Side-chain requirements of a nanobody designed against a bacterial cupin

The surface that the nanobody covers on its target, a cupin from the Terrabacteria group, includes an acidic strand and the loop that follows it. Beside them lie a loop rich in ring-bearing side chains, a few basic residues and the C-terminal end of the chain. All structures here are computed, and mutants are judged by predictions of the interface, not by measurements of affinity.

Target sequence: MYVIGWISQVSTGRCSMGPPVADRPFVITPKAAPTEDYSEDGTGAVVKHDLIARQVAPPNFAMRLFDIAPGEHTPYHQHPWEHEVFIVEGSGELRTIDTPQPFSTGEAVYVPPNTMHQFRNTGRNRLKFICVIPNSGDC

Starting nanobody: DVQLQASGGGSVQAGGSLRLSCVASQNIFRFYSVGWYRQVPGSQRERVALITPEEIKYAGSVEGRFTISRDNAKNSIYLQMNNLKPEDSAVYYCRALNQHVYWGQGTQVTVSS

Here is the predicted structure of the unmutated complex.
Amino acid sequence: MYVIGWISQVSTGRCSMGPPVADRPFVITPKAAPTEDYSEDGTGAVVKHDLIARQVAPPNFAMRLFDIAPGEHTPYHQHPWEHEVFIVEGSGELRTIDTPQPFSTGEAVYVPPNTMHQFRNTGRNRLKFICVIPNSGDC
Amino acid sequence: DVQLQASGGGSVQAGGSLRLSCVASQNIFRFYSVGWYRQVPGSQRERVALITPEEIKYAGSVEGRFTISRDNAKNSIYLQMNNLKPEDSAVYYCRALNQHVYWGQGTQVTVSS
């Protein structure tokens, strides 16, 4: 009997993960999740809730909820991982180097790796979206 | 696991200068924005200066007197504060943002008239 090839990569982690979450399913609300003021100006206008993220230590993906005040936005940036986004409430636009693309409640947004992007709330109500990234992006 | 260490505060007479420093435990080029904030007891923190991917911003009350900078080689963010006024007295904090938000410990600045 022989065993092949699984041993050497376990300890190379590029991101710290917290202790493993208990092996049972659970339900969490945004209020119970870790929350950060993600606005660039520190006003609380952009709030990030880490719903199922590094504090849970999920095996593949981090799920975050963004809550953005009217006229506010996420940073304009790029990185080597993608975003998969679902618009829960409100409307806005995806800013890239090209023509901005509008979005609204019930639409999905994909941002490829290494693509300049910014989510803007162009509406008059709060913009809420779920954003999923690979764990490598939640360091 | 990212830590920011702010220093350089102190007491100075009005019209004087101070230079604040904030050292990060990781390379600061990984942050999308870095900034300095200040707080007087009983008040909210206010933004003083901010470097973003697109621009550098200053609070109107400090524009022309304060200069924010970053030095990637030293993992450091600076605030040069010139022509200080008593109303600049506060605890100053550095803040950095990437996928998460990090705050440094405060450093006290006291300007006497």

Residues are numbered sequentially along each chain, without an antibody numbering scheme. Each mutant is made from the working design, the best nanobody so far.

1. Phe29Asp + Pro53Val + Asn98Gly alters all three binding loops. Phe29 in CDR1 has no steady contact, Pro53 in CDR2 grazes target Glu40 and Tyr76, and the backbone of Asn98 in CDR3 hydrogen-bonds to target Tyr38. The mutant is predicted to bind better and becomes the working design. Contacts at these positions are unchanged, although binder His100 gains packing against target Glu36. Glycine may ease the CDR3 conformation, but no single mutation can be credited.

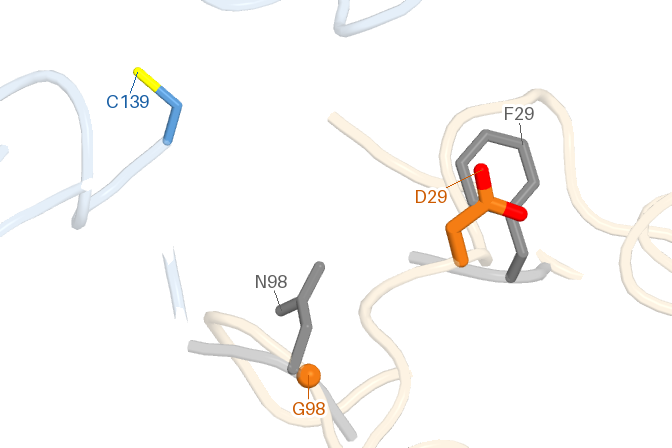
Asn98Gly and Phe29Asp, with old side chains in gray, new ones in orange and target Cys139 in blue. Only one of the repeated predictions is pictured each time, with dashes for its possible hydrogen bonds; the description keeps to bonds found in a majority of the models.

2. In Thr52Asn + Gln99Pro, the outgoing threonine rests against target Glu40, while the glutamine meets target Trp81 and Cys139 and bonds through its backbone to Lys48. The pair comes out ahead in the prediction and is kept. Asn52 adds a hydrogen bond to Glu40, and Pro99 retains Lys48 and Cys139 but leaves Trp81. An amide suits a carboxylate and proline may stiffen CDR3, so either could contribute.

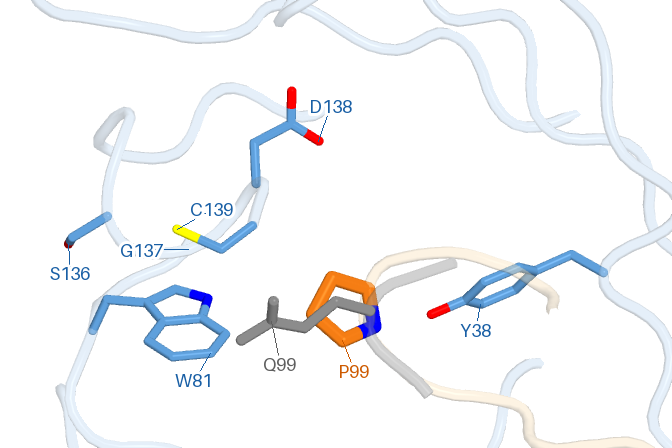
Gln99Pro among target Tyr38, Trp81 and Ser136 to Cys139.

3. Ser33Asn + Glu54Gly + Gly98Ala replaces a serine lying against target Glu40, a glutamate that contacts target Tyr76 and forms a salt bridge with target Arg95, and the glycine bonded to target Tyr38. Predicted affinity is far lower. Asn33 only brushes Glu40, Gly54 has no steady partner, and the Tyr38 bond passes from position 98 to binder Pro99. Both the lost salt bridge and a rearranged CDR3 are plausible causes.

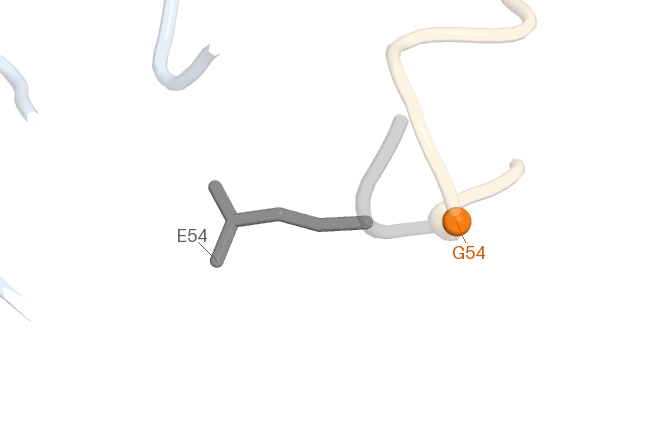
Glu54Gly, with the previous binder laid onto the new pose and no target residue near enough to draw.

4. Leu97Tyr + Pro99Tyr puts aromatic rings into CDR3, where Leu97 contacts target Tyr38, Glu40 and Pro75, and Pro99 meets target Lys48 and Cys139. This is a much poorer predicted binder. Tyr97 bonds to the target backbone at Tyr38 and His73, and Tyr99 reaches target His77, His79 and Trp81. However, the pose shifts and binder Val53 and Glu54 leave target Tyr76, suggesting that the rings fit only at the expense of CDR2.

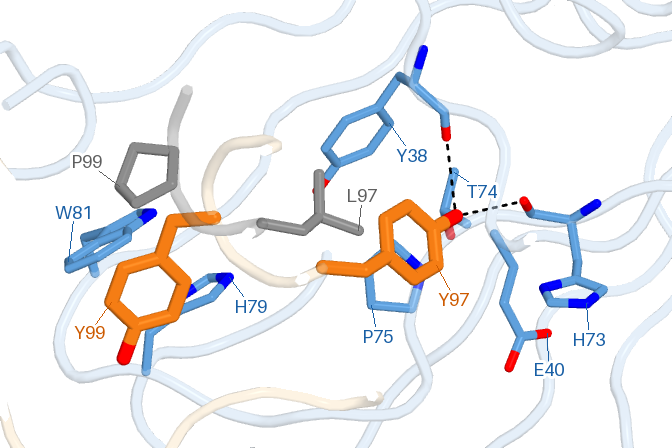
Leu97Tyr and Pro99Tyr, with target residues including Tyr38, Glu40, Pro75 and Trp81.

5. Gly98Asp + Tyr102Arg changes the glycine bonded to target Tyr38 and a tyrosine that skims target Arg54 and Cys139. The mutant falls behind in the prediction. Asp98 keeps the backbone bond, while Arg102 bonds to the Cys139 backbone but approaches the like charge of Arg54. Binder Arg95 also loses its bond to the backbone of target Glu40. From this mutant alone, either repulsion or loop strain could be responsible.

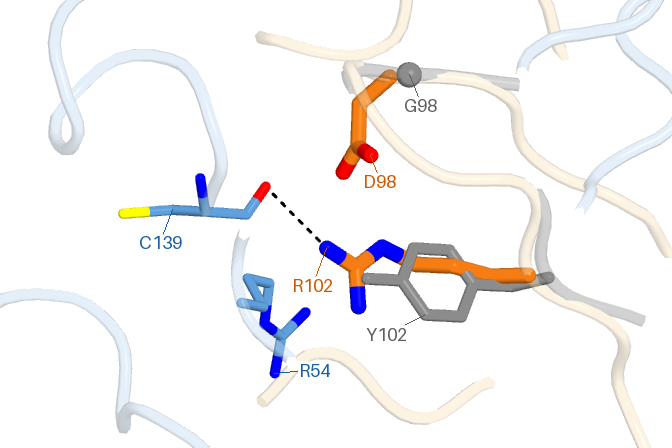
Gly98Asp and Tyr102Arg, shown with target Arg54 and Cys139.

6. His100Asp exchanges a histidine that hydrogen-bonds to target Glu36, Lys48, Arg54 and Asp138. Binding is predicted to be worse. Asp100 forms salt bridges with Lys48 and Arg54, yet it also sits near target Glu36, Asp50 and Asp138. In this patch of mixed charge, repulsion and the loss of the ring's contacts probably outweigh the new attractions.

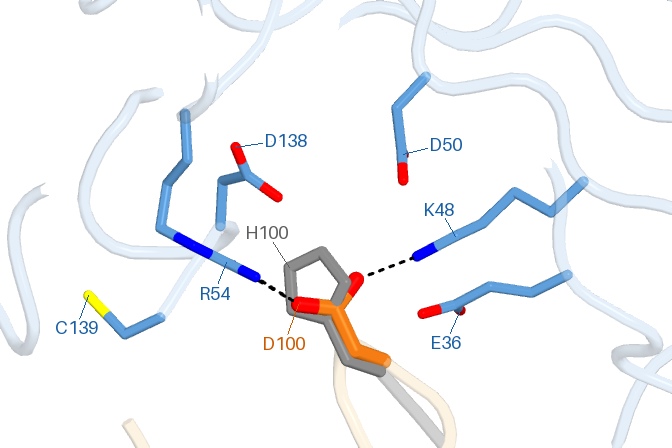
His100Asp amid target Glu36, Lys48, Asp50, Arg54 and Asp138.

7. Val53Thr introduces a hydroxyl where valine leans on target Tyr76. Predicted affinity is essentially unchanged, and the working design keeps valine. Threonine, which has much the same shape, hydrogen-bonds to the Tyr76 backbone, apparently an even trade for the packing.

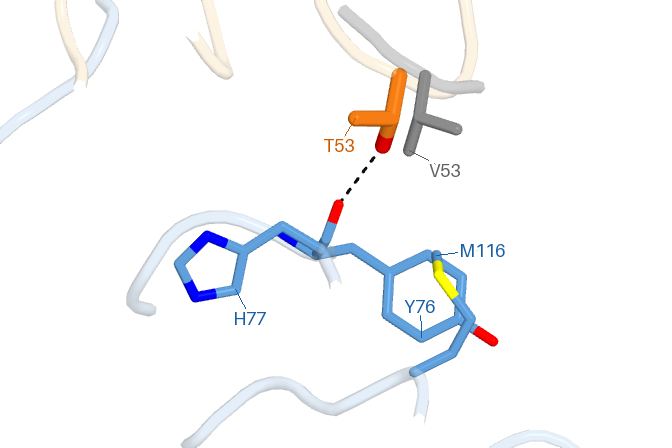
Val53Thr beside target Tyr76, His77 and Met116.

8. Ser33Asp + Leu97Gln alters two residues in contact with target Glu40, of which the leucine also meets target Tyr38 and Pro75. The mutant is predicted to bind far worse. Asp33 brings a negative charge close to Glu40, and Gln97 bonds to the Tyr38 backbone but gives up Glu40 and Pro75. Binder Arg95 loses bonds to the target backbone at Asp37 and Glu40. Repulsion and reduced nonpolar contact probably both count.

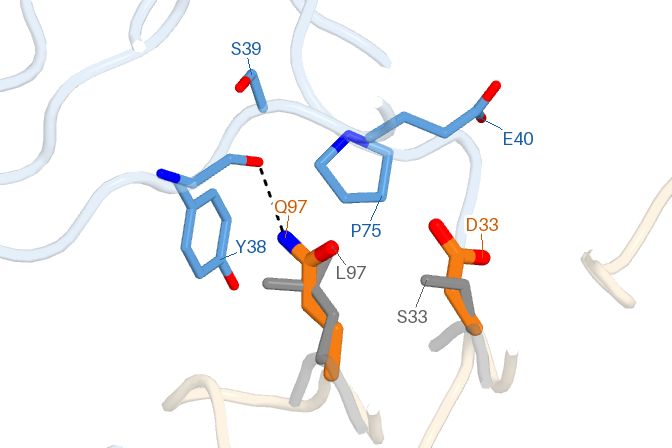
Ser33Asp and Leu97Gln with target Tyr38, Ser39, Glu40 and Pro75.

9. Asn52Gln + Val53Leu lengthens the side chains that engage target Glu40 and Tyr76, respectively. The result is a poorer predicted binder. Gln52 no longer hydrogen-bonds to Glu40, Leu53 contacts target Met116 instead of Tyr76, and binder Glu54 parts from target Tyr76 and Arg95. Since glutamine retains the amide, the difficulty seems to be one of fit in CDR2.

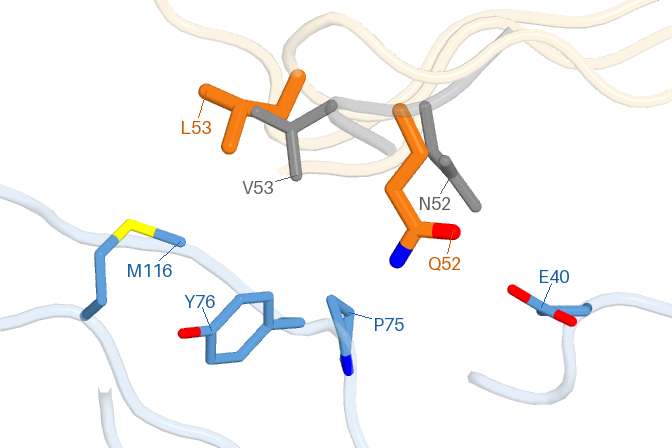
Asn52Gln and Val53Leu with target Glu40, Pro75, Tyr76 and Met116.

10. Tyr102Arg, now alone, replaces the tyrosine at the fringe of target Arg54 and Cys139. It comes out about level in the prediction and is not adopted. A new salt bridge with target Glu36 may be offset by the nearby charge of Arg54 and by the loss of binder His100's hydrogen bond to Glu36. This points to Gly98Asp as the likelier liability in mutant 5.

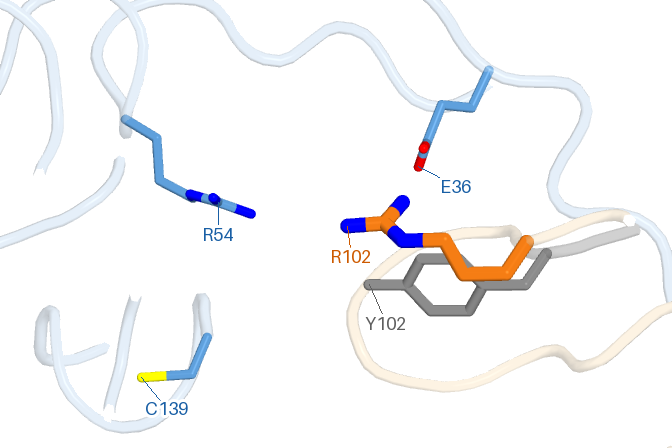
Tyr102Arg near target Glu36, Arg54 and Cys139.

11. Asn52Ala + Glu54Asp + Gly98Arg changes the asparagine bonded to target Glu40, the glutamate against target Tyr76 and Arg95, and the glycine bonded to target Tyr38. The prediction puts it far behind. Asp54 preserves both contacts, whereas Ala52 and Arg98 lose their predecessors' hydrogen bonds, making them the stronger suspects. As in the other mutants that replace Gly98, binder Arg95 releases the backbone of target Glu40.

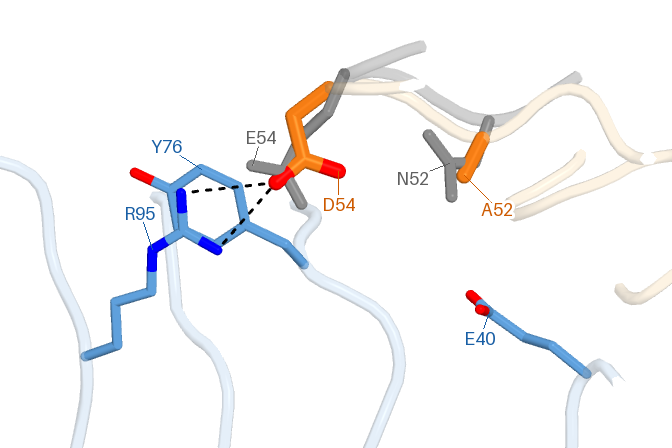
Asn52Ala and Glu54Asp with target Glu40, Tyr76 and Arg95.

12. Ser33Leu enlarges the CDR1 side chain resting on target Glu40. Predicted affinity is higher, and leucine enters the working design. Leu33 lies against the same glutamate, binder Lys57 gains a salt bridge to it, and binder Pro99 adds a backbone bond to target Tyr38. Those gains also appear in mutants that fell behind, so fuller packing by leucine along the glutamate's carbon chain may be what matters.

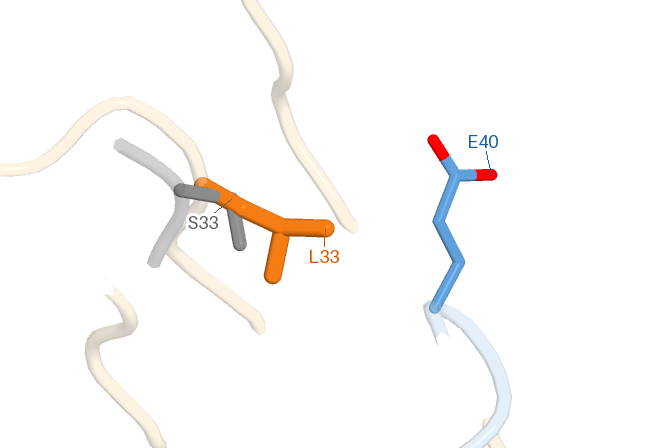
Ser33Leu next to target Glu40.

13. His100Ala removes the ring that packs against and hydrogen-bonds to target Glu36, Arg54 and Asp138. The mutant is predicted to bind worse. Ala100 offers only a backbone bond to target Tyr38, and the salt bridge between binder Asp1 and target Arg54 disappears. As alanine introduces no repelling charge, the histidine's own contacts appear to be valuable.

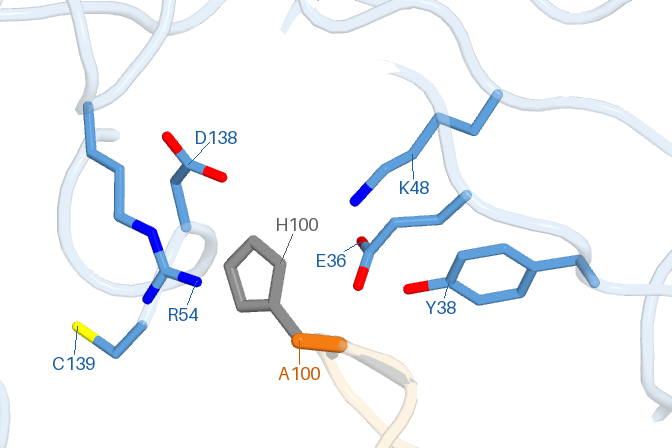
His100Ala with target residues including Glu36, Tyr38, Arg54 and Asp138.

14. Lys57Glu reverses the charge of the CDR2 lysine paired with target Glu40. Predicted affinity drops sharply. Glu57 sets one carboxylate near another, and binder Asn52 loses its hydrogen bond to Glu40. The penalty probably combines lost attraction with new repulsion, so it may overstate the worth of the salt bridge alone.

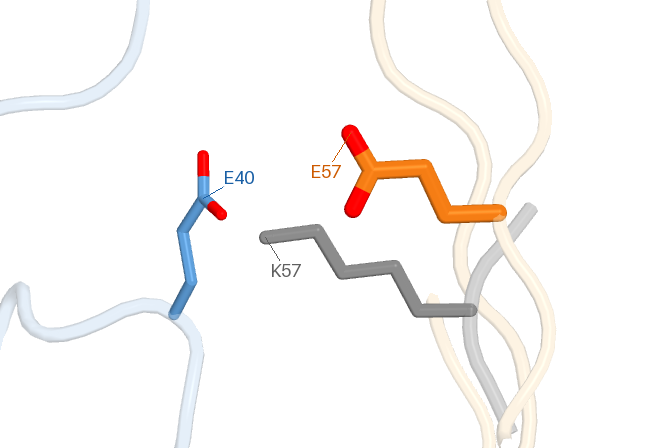
Lys57Glu and target Glu40.

15. Asn52Tyr + Glu54Asp + Leu97Trp replaces the asparagine bonded to target Glu40, the glutamate meeting target Tyr76 and Arg95, and the leucine against target Tyr38 and Pro75. A far poorer predicted binder results. Tyr52 turns to Pro75 and Tyr76, Asp54 has no steady contact, and Trp97 spreads over target Ser39 and Glu40 as well, while binder Leu33 loses Glu40. The large rings seem to displace more useful interactions.

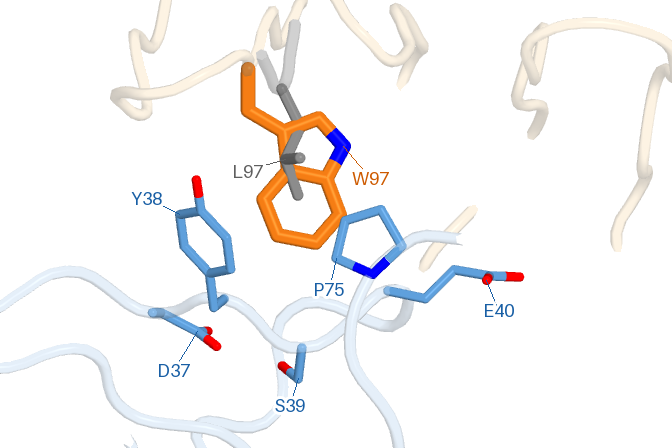
Leu97Trp with target Asp37 to Glu40 and Pro75.

16. Asn52His + Tyr102Ile exchanges the amide bonded to target Glu40 and a tyrosine in glancing contact with target Arg54. It comes out far behind in the prediction. His52 rests on target Pro75 without the Glu40 bond, Ile102 makes no steady contact, and binder Glu54 loses target Tyr76 and Arg95. Position 52 is the likelier cause, since position 102 tolerates arginine, although neither mutation is tested alone.

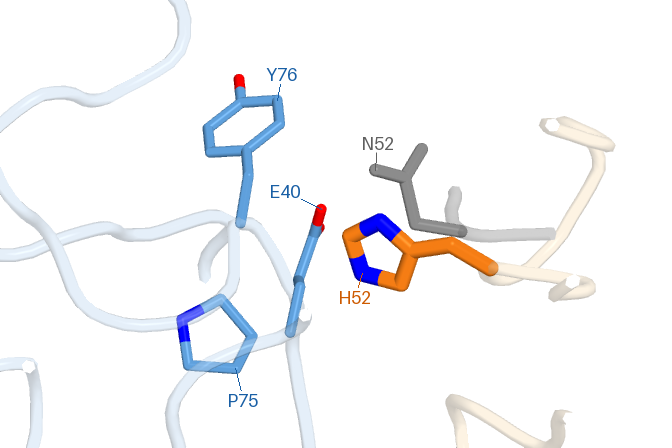
Asn52His with target Glu40, Pro75 and Tyr76.

The best design overall is mutant 12, which carries Phe29Asp + Ser33Leu + Thr52Asn + Pro53Val + Asn98Gly + Gln99Pro. It is predicted to bind far better than the starting nanobody, and its interface is modelled with confidence.

Final nanobody: DVQLQASGGGSVQAGGSLRLSCVASQNIDRFYLVGWYRQVPGSQRERVALINVEEIKYAGSVEGRFTISRDNAKNSIYLQMNNLKPEDSAVYYCRALGPHVYWGQGTQVTVSS

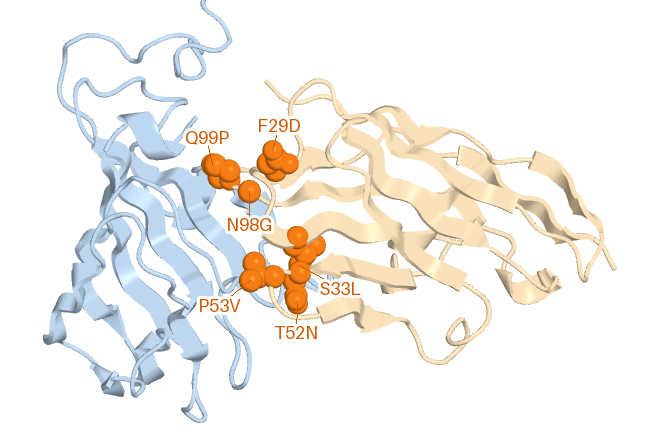
The final complex, with the target in pale blue, the binder in pale orange and side chains that differ from the start as orange spheres.

The predictions favor a binder that surrounds target Glu40 with complementary groups: an aliphatic side chain at 33, a short amide at 52 and a positive charge at 57, supported by binder Tyr37 and Leu50. Binder Glu54 adds a link to target Tyr76 and Arg95, though its contribution is never isolated. In CDR3 they favor leucine at 97 against target Tyr38 and Pro75, glycine and proline at 98 and 99 making backbone bonds, and histidine at 100 among target Glu36, Arg54 and Asp138. Binder Arg95 and Val101, which are never varied, hold the acidic strand and loop.

Threonine at 53 and arginine at 102 are tolerated without gain. The predictions disfavor acidic residues at 57 and 100, and probably at 33, as well as trimming His100 to alanine. On the less direct evidence of combined mutations, they also disfavor replacing Gly98 or Asn52 and placing large aromatic rings at 97 or 99, where new contacts come with the loss of existing ones.